Fitting a nanobody to a bacterial sulfur carrier

How does a binder hold a surface that mixes oily side chains with exposed backbone? The first need shelter from water, while the second needs hydrogen-bond partners. That is the problem posed by this site on the bacterial molybdopterin synthase sulfur carrier subunit.

Target: MTRVTLQYYAQLREQAGASSEQVSTSASTLRDLYAELQARHGFSLPVDALKVAVNTQFSDWNRLLAEGDTVVFIPPVAGG

Starting nanobody: EVQLVESGGGVVQPGGSLRLSCAASGFPLSRYSMYWYRQAAGIERELIASIILGSLELYVKSVKGRFTISRDNSENTMYLQMNSLRAEDTGLYYCAKNKDPDDWDGLQDSGGIDYWGQGTLVTVSS

Every structure and every change in binding here is computed, not measured. Residues are numbered sequentially along each chain, not by an antibody scheme. Each variant is compared with its parent, the best design so far.

Say we engineer L58Y, D102S, D105I and L107D into the starting binder. Gain, loss or no real change in predicted binding?

Prediction: A large loss, so the parent stays. Binder Leu58 in CDR2 rests against target Thr56, Phe58 and Ile74, and binder Leu107 in CDR3 shares that phenylalanine. The two replaced aspartates contribute little contact. Bulk and charge may disrupt this largely nonpolar cluster, but the variant cannot be placed reliably on the target.

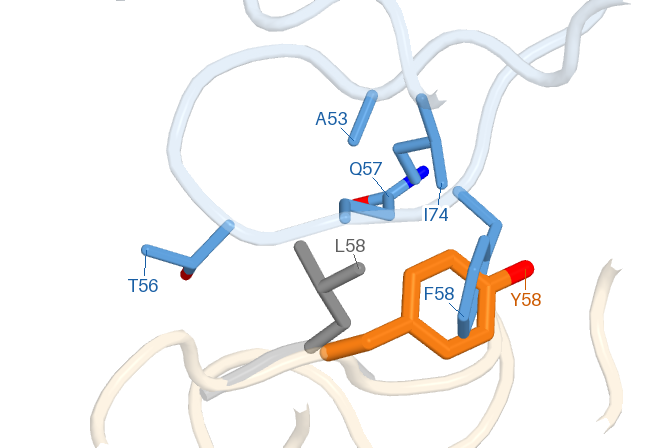
L58Y laid onto the parent's pose, with the old side chain gray, the new one orange and target residues, including Thr56, Phe58 and Ile74, blue. These views use one predicted model apiece and draw its polar contacts as dashes; a bond that most other predictions lack is treated as absent in the text.

How does modelled binding shift, if at all, with Y59W and D105N?

Prediction: It shifts far downward, and neither mutation is kept. Tryptophan preserves the backbone hydrogen bonds from binder Tyr59 to target Thr56 and Phe58, and binder residue 105 only grazes target Val77 either way. These contacts do not explain the loss.

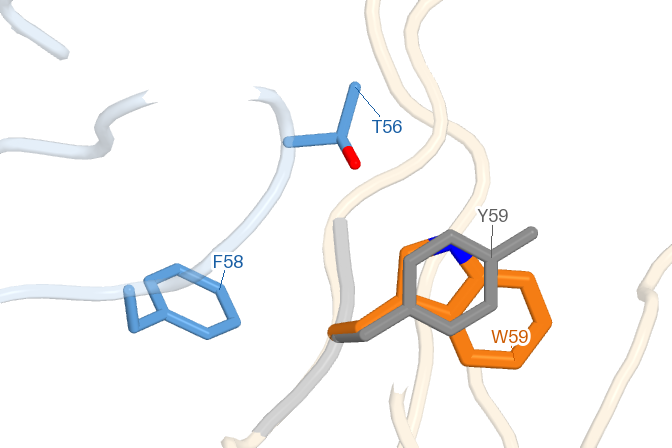
Y59W beside target Thr56 and Phe58.

What verdict would you give E57Q, W104L, Q108L and G112Y for predicted binding?

Prediction: Strongly unfavourable; the parent stands. Binder Trp104 in CDR3 lies against target Pro75, Pro76 and Val77 and hydrogen-bonds to the backbone of the first. Leucine has no side-chain donor and here just brushes target Arg13. The binder shifts, and its Asp103 and Leu107 lose their packing. With three other mutations present, the blame cannot be pinned on W104L.

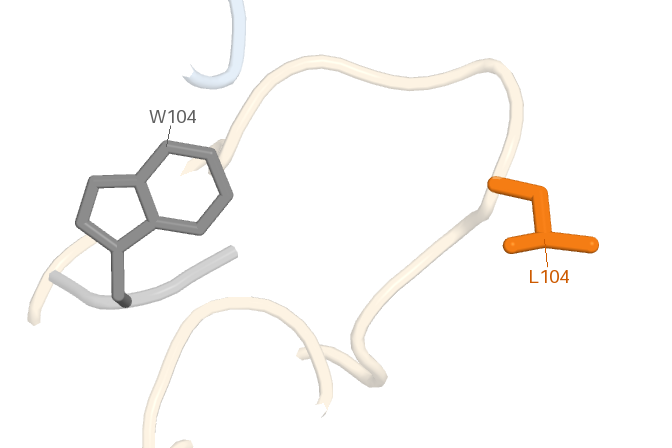
W104L, with the parent laid onto the new pose.

True or false: P28T, L53F, S55G and E57Q together strengthen predicted binding.

Prediction: True, binding improves, and this variant becomes the parent. Binder Leu53 in CDR2 meets target Tyr9, whereas phenylalanine reaches target Ile74 as well. A ring spanning two hydrophobic side chains is a plausible source of the gain, though it is not tested alone. Binder positions 28 and 55 make no lasting contact, and 57 still only skims target Thr56.

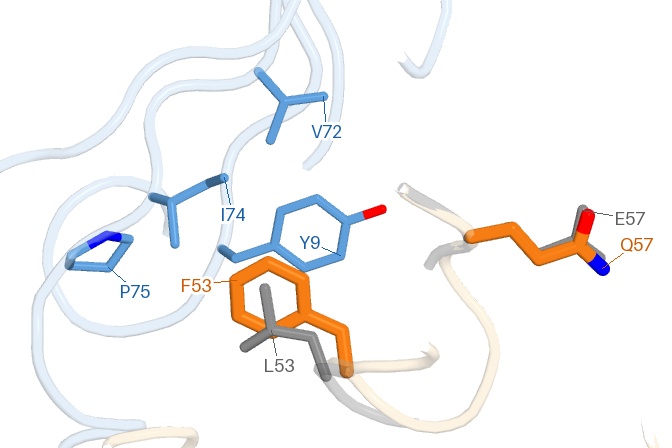
L53F and E57Q, with target Tyr9, Val72, Ile74 and Pro75.

Say we introduce Y59W and D102N. Is a gain, a loss or no real change expected?

Prediction: A loss, so both are dropped. Binder residue 59 again keeps its backbone bonds, while binder residue 102 trades a glancing contact with target Val77 for one with Ala78. Two losses with Y59W cast suspicion on the larger ring, without revealing a mechanism.

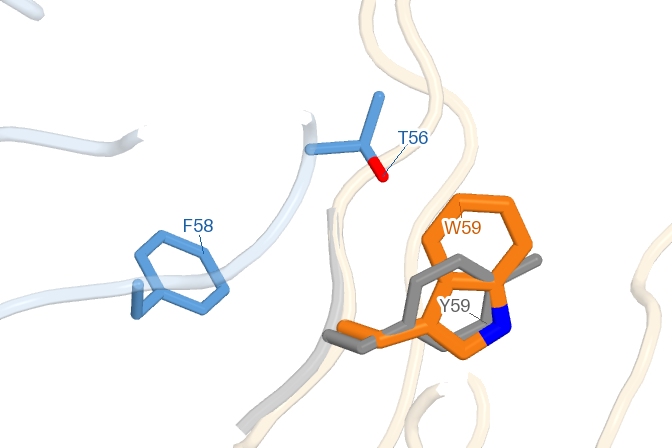
Y59W with target Thr56 and Phe58.

Which way, if any, does computed binding move with W104L and D109S?

Prediction: It moves upward, and both carry forward. Binder Trp104 gives up its hydrogen bond and its packing against target Ala10, Ile74, Pro75 and Val77. The leucine instead bonds backbone to backbone with target Pro76 and leans on Ala78, while binder Phe53 gains target Pro75 and Ala78. Binder residue 109 has no stable contact. The smaller side chain may let the target's tail settle differently. Since W104L also appears in an earlier loss, its value seems to depend on the surrounding sequence.

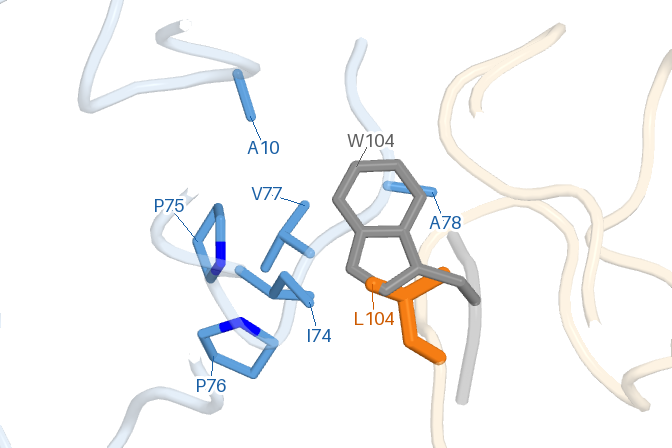
W104L among target Ala10 and Ile74 through Ala78.

How would you judge F53L, Y59L, D102E and L107D for predicted binding?

Prediction: Very unfavourable; none is retained. No reliable complex emerges, so the parent's contacts must guide us. F53L removes a ring touching target Tyr9, Ile74, Pro75 and Ala78. L107D puts a carboxylate where leucine lies against target Lys51 and Phe58, and the cost of burying it may outweigh any attraction to the lysine. Binder residues 59 and 102 both supply backbone bonds that could also be disturbed.

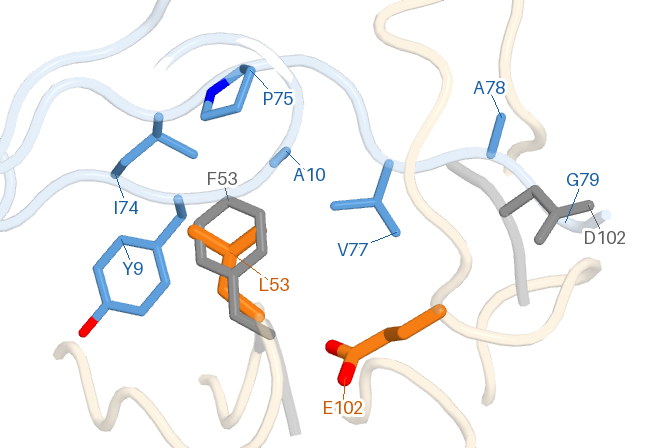
F53L and D102E, with target residues including Tyr9, Ile74 and Ala78.

True or false: I52L, P101L, D103I and L104P improve modelled binding.

Prediction: False; binding gets much weaker, and the parent remains. Proline has no backbone NH and restricts loop shape, which may explain why binder residue 104 loses its bond to target Pro76 and only grazes Arg13. In the shifted complex, binder residues 101 to 103 lose touch with the tail, and binder Phe53 leaves target Ile74 and Ala78.

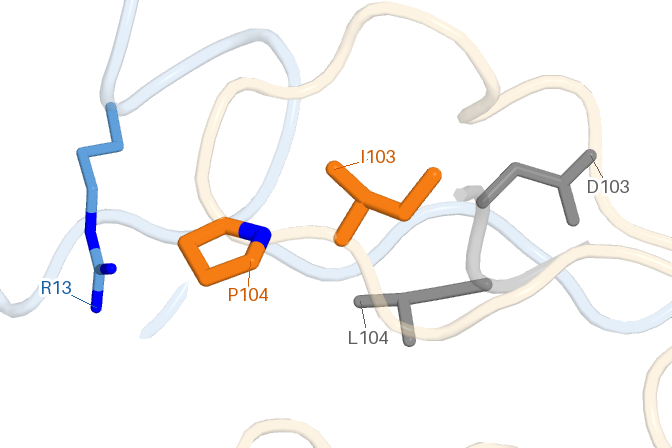
L104P and D103I with target Arg13, the parent laid onto the new pose.

Suppose we make F53K, L56F, L58V and L107V. Gain, loss or no real change in predicted binding?

Prediction: A large loss, and all are discarded. In the parent, these side chains cover a patch that includes target Tyr9, Ala53, Phe58, Val72 and Ile74. Lysine brings charge, phenylalanine adds bulk and the valines shorten the reach. Any could spoil the fit, but the variant's position is too uncertain to tell.

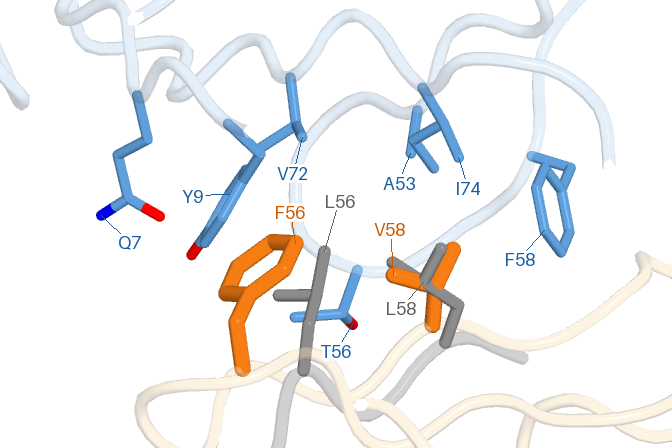
L58V and L56F, with target residues including Tyr9, Phe58 and Val72.

How does expected binding shift, if at all, with I52T, K99E, Q108L and G112Y?

Prediction: It shifts sharply downward, leaving the parent in place. Binder Gln108 only brushes target Lys51, whereas leucine packs against it and target Pro76 and adds a hydrogen bond through its backbone. Binder positions 99 and 112 stay clear of the target. However, binder Phe53, next to the new Thr52, loses target Tyr9, Ile74 and Pro75. The added CDR3 contacts apparently cannot compensate.

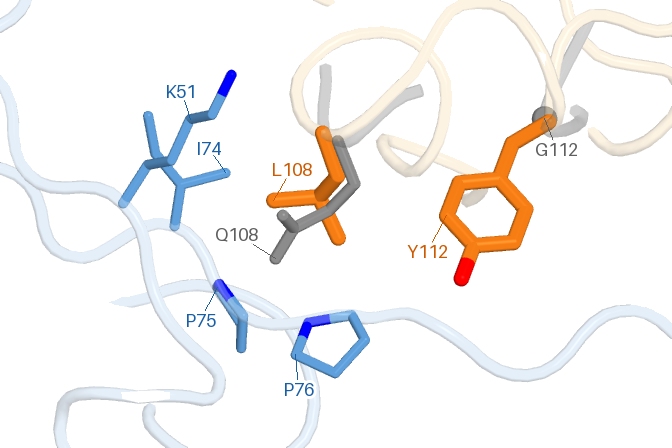
Q108L and G112Y with target Lys51, Ile74, Pro75 and Pro76, the parent laid onto the new pose.

What is your verdict on S33A and S110A for predicted binding?

Prediction: Favourable; binding goes up, and this is the new parent. Neither binder position, 33 in CDR1 or 110 in CDR3, holds a target contact before or after. Yet binder Leu104 now packs against target Pro76 and Val77 as well as Ala78. Removing the hydroxyls may adjust the loops indirectly.

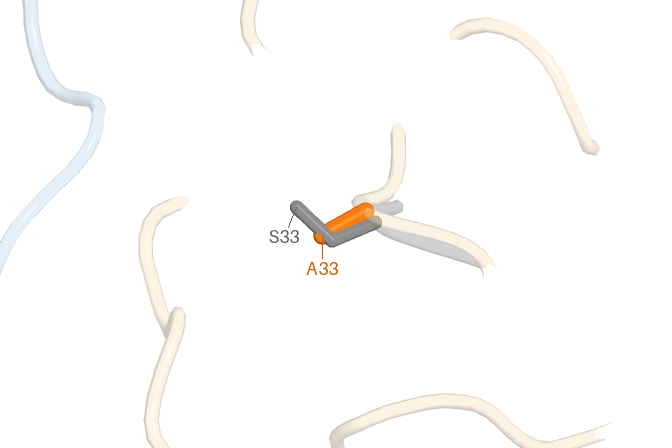
S33A, with no target residue near enough to draw.

True or false: D102N with L107I strengthens computed binding.

Prediction: False; binding is far weaker, so neither stays. Binder residue 102 keeps its backbone bond to target Ala78, and binder Ile107 still meets target Lys51 and Phe58. Binder Leu104 loses target Pro76. Isoleucine's branch near the backbone or the missing charge might alter CDR3, but the contacts hardly explain so large a drop.

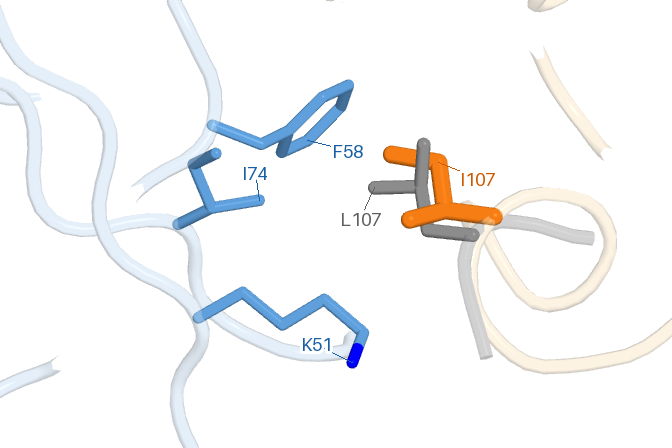
L107I beside target Lys51, Phe58 and Ile74.

Say we build in F53W and L56W. Does predicted binding gain, lose or hold level?

Prediction: It loses heavily, and the parent is unchanged. Binder Phe53 and Leu56 share target Tyr9, with the leucine also touching target Val72. Two tryptophans may crowd this space, although there is no trustworthy complex to confirm it.

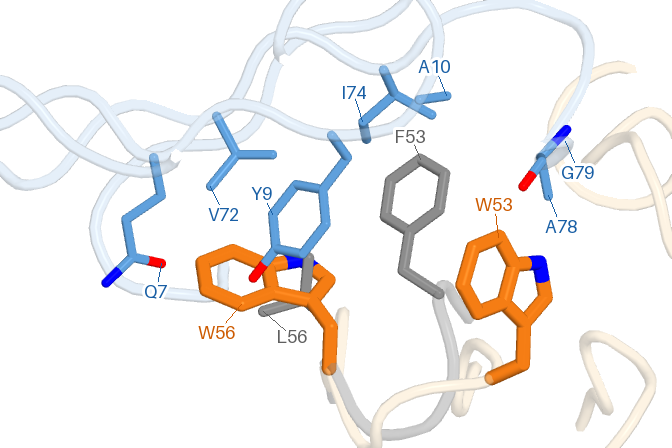
F53W and L56W laid onto the parent's pose, near target Tyr9, Val72 and Ile74.

What shift in modelled binding, if any, follows F53E, L56I, L58I and L104I?

Prediction: A steep downward one, so none carries forward. Binder Glu53 keeps contact with target Tyr9 and forms a salt bridge with Arg13, but the binder moves. Its Ile104 leaves target Pro76 through Ala78 for Tyr9, Ile74 and Pro75, its Ile56 makes only faint contact, and its framework Lys61 and Lys64 lose their packing. One salt bridge seems a poor exchange for the parent's fit.

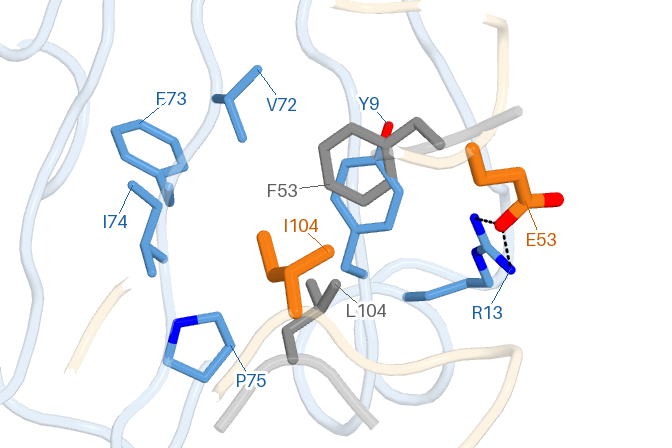
L104I and F53E near target Tyr9, Arg13 and Ile74, the parent laid onto the new pose.

How would you rate F53I and Q57L for predicted binding?

Prediction: Strongly unfavourable; the parent is kept. Where binder Phe53 spans target Tyr9, Ile74 and Ala78, isoleucine scarcely reaches the tyrosine. Binder Asp102 and Leu104 also lose their hold on target Ala78, while binder residue 57 remains peripheral. This suggests that the ring helps position the tail against CDR3.

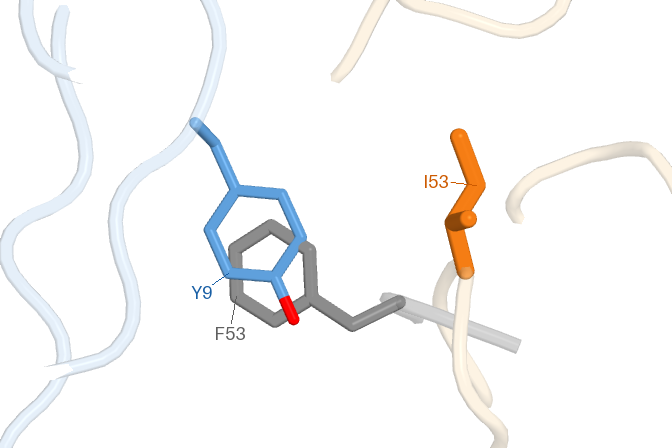
F53I beside target Tyr9, the parent laid onto the new pose.

True or false: Y59I and L107I raise expected binding.

Prediction: False; binding falls a long way, and both are dropped. Binder Ile59 retains the backbone bonds to target Thr56 and Phe58, and binder Ile107 adds target Ile74 to its existing partners. Binder Lys64 loses target Thr56, which seems too little to account for the result.

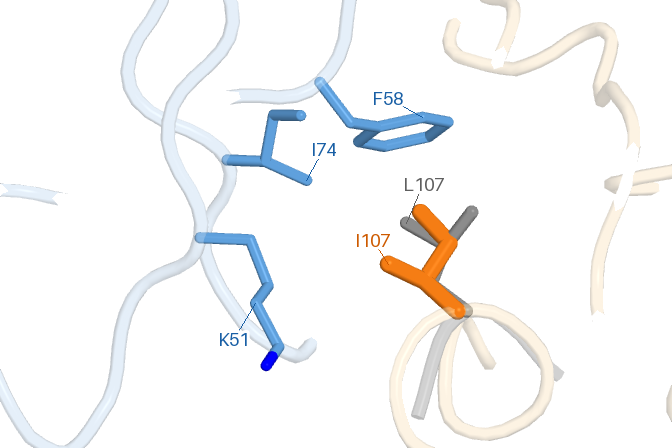
L107I with target Lys51, Phe58 and Ile74.

The best design overall carries P28T, S33A, L53F, S55G, E57Q, W104L, D109S and S110A. It is predicted to bind far better than the start, with a confidently modelled interface.

Final nanobody: EVQLVESGGGVVQPGGSLRLSCAASGFTLSRYAMYWYRQAAGIERELIASIIFGGLQLYVKSVKGRFTISRDNSENTMYLQMNSLRAEDTGLYYCAKNKDPDDLDGLQSAGGIDYWGQGTLVTVSS

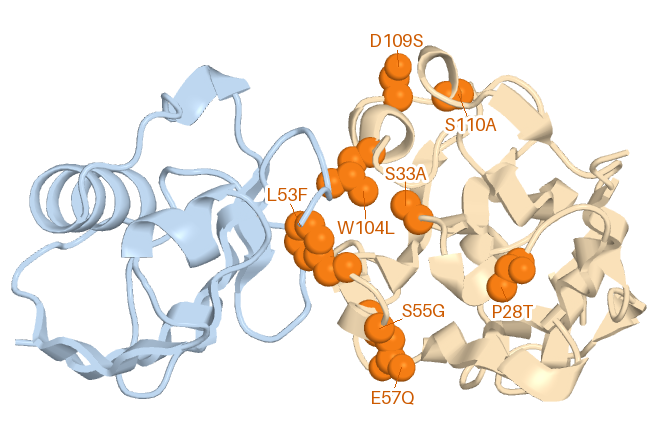
The final complex, with the target pale blue, the binder pale orange and side chains that differ from the start as orange spheres.

The predictions favour closely sized hydrophobic side chains supported by backbone hydrogen bonds. In CDR2, that means phenylalanine at 53 across target Tyr9, Ile74 and Ala78, leucine at 56 against target Tyr9 and Val72, and leucine at 58 against target Ala53, Thr56 and Phe58. Binder Tyr59 pairs with the target backbone, while framework Leu47, Lys61 and Lys64 cover target Thr56 through Phe58. In CDR3, Asp102 bonds to the backbone of target Ala78, Leu104 lines the tail when binder Phe53 is present, and Leu107 meets target Lys51 and Phe58.

The predictions disfavour variants with charge at binder 53 or 107, larger rings at 53, 56, 58 or 59, proline at 104, or isoleucine or valine in place of the interface leucines. These mutations all come in combinations, so each warning is an inference. Overall, the favoured designs keep binder Phe53 seated on the target, and new contacts elsewhere do not appear to repay dislodging it.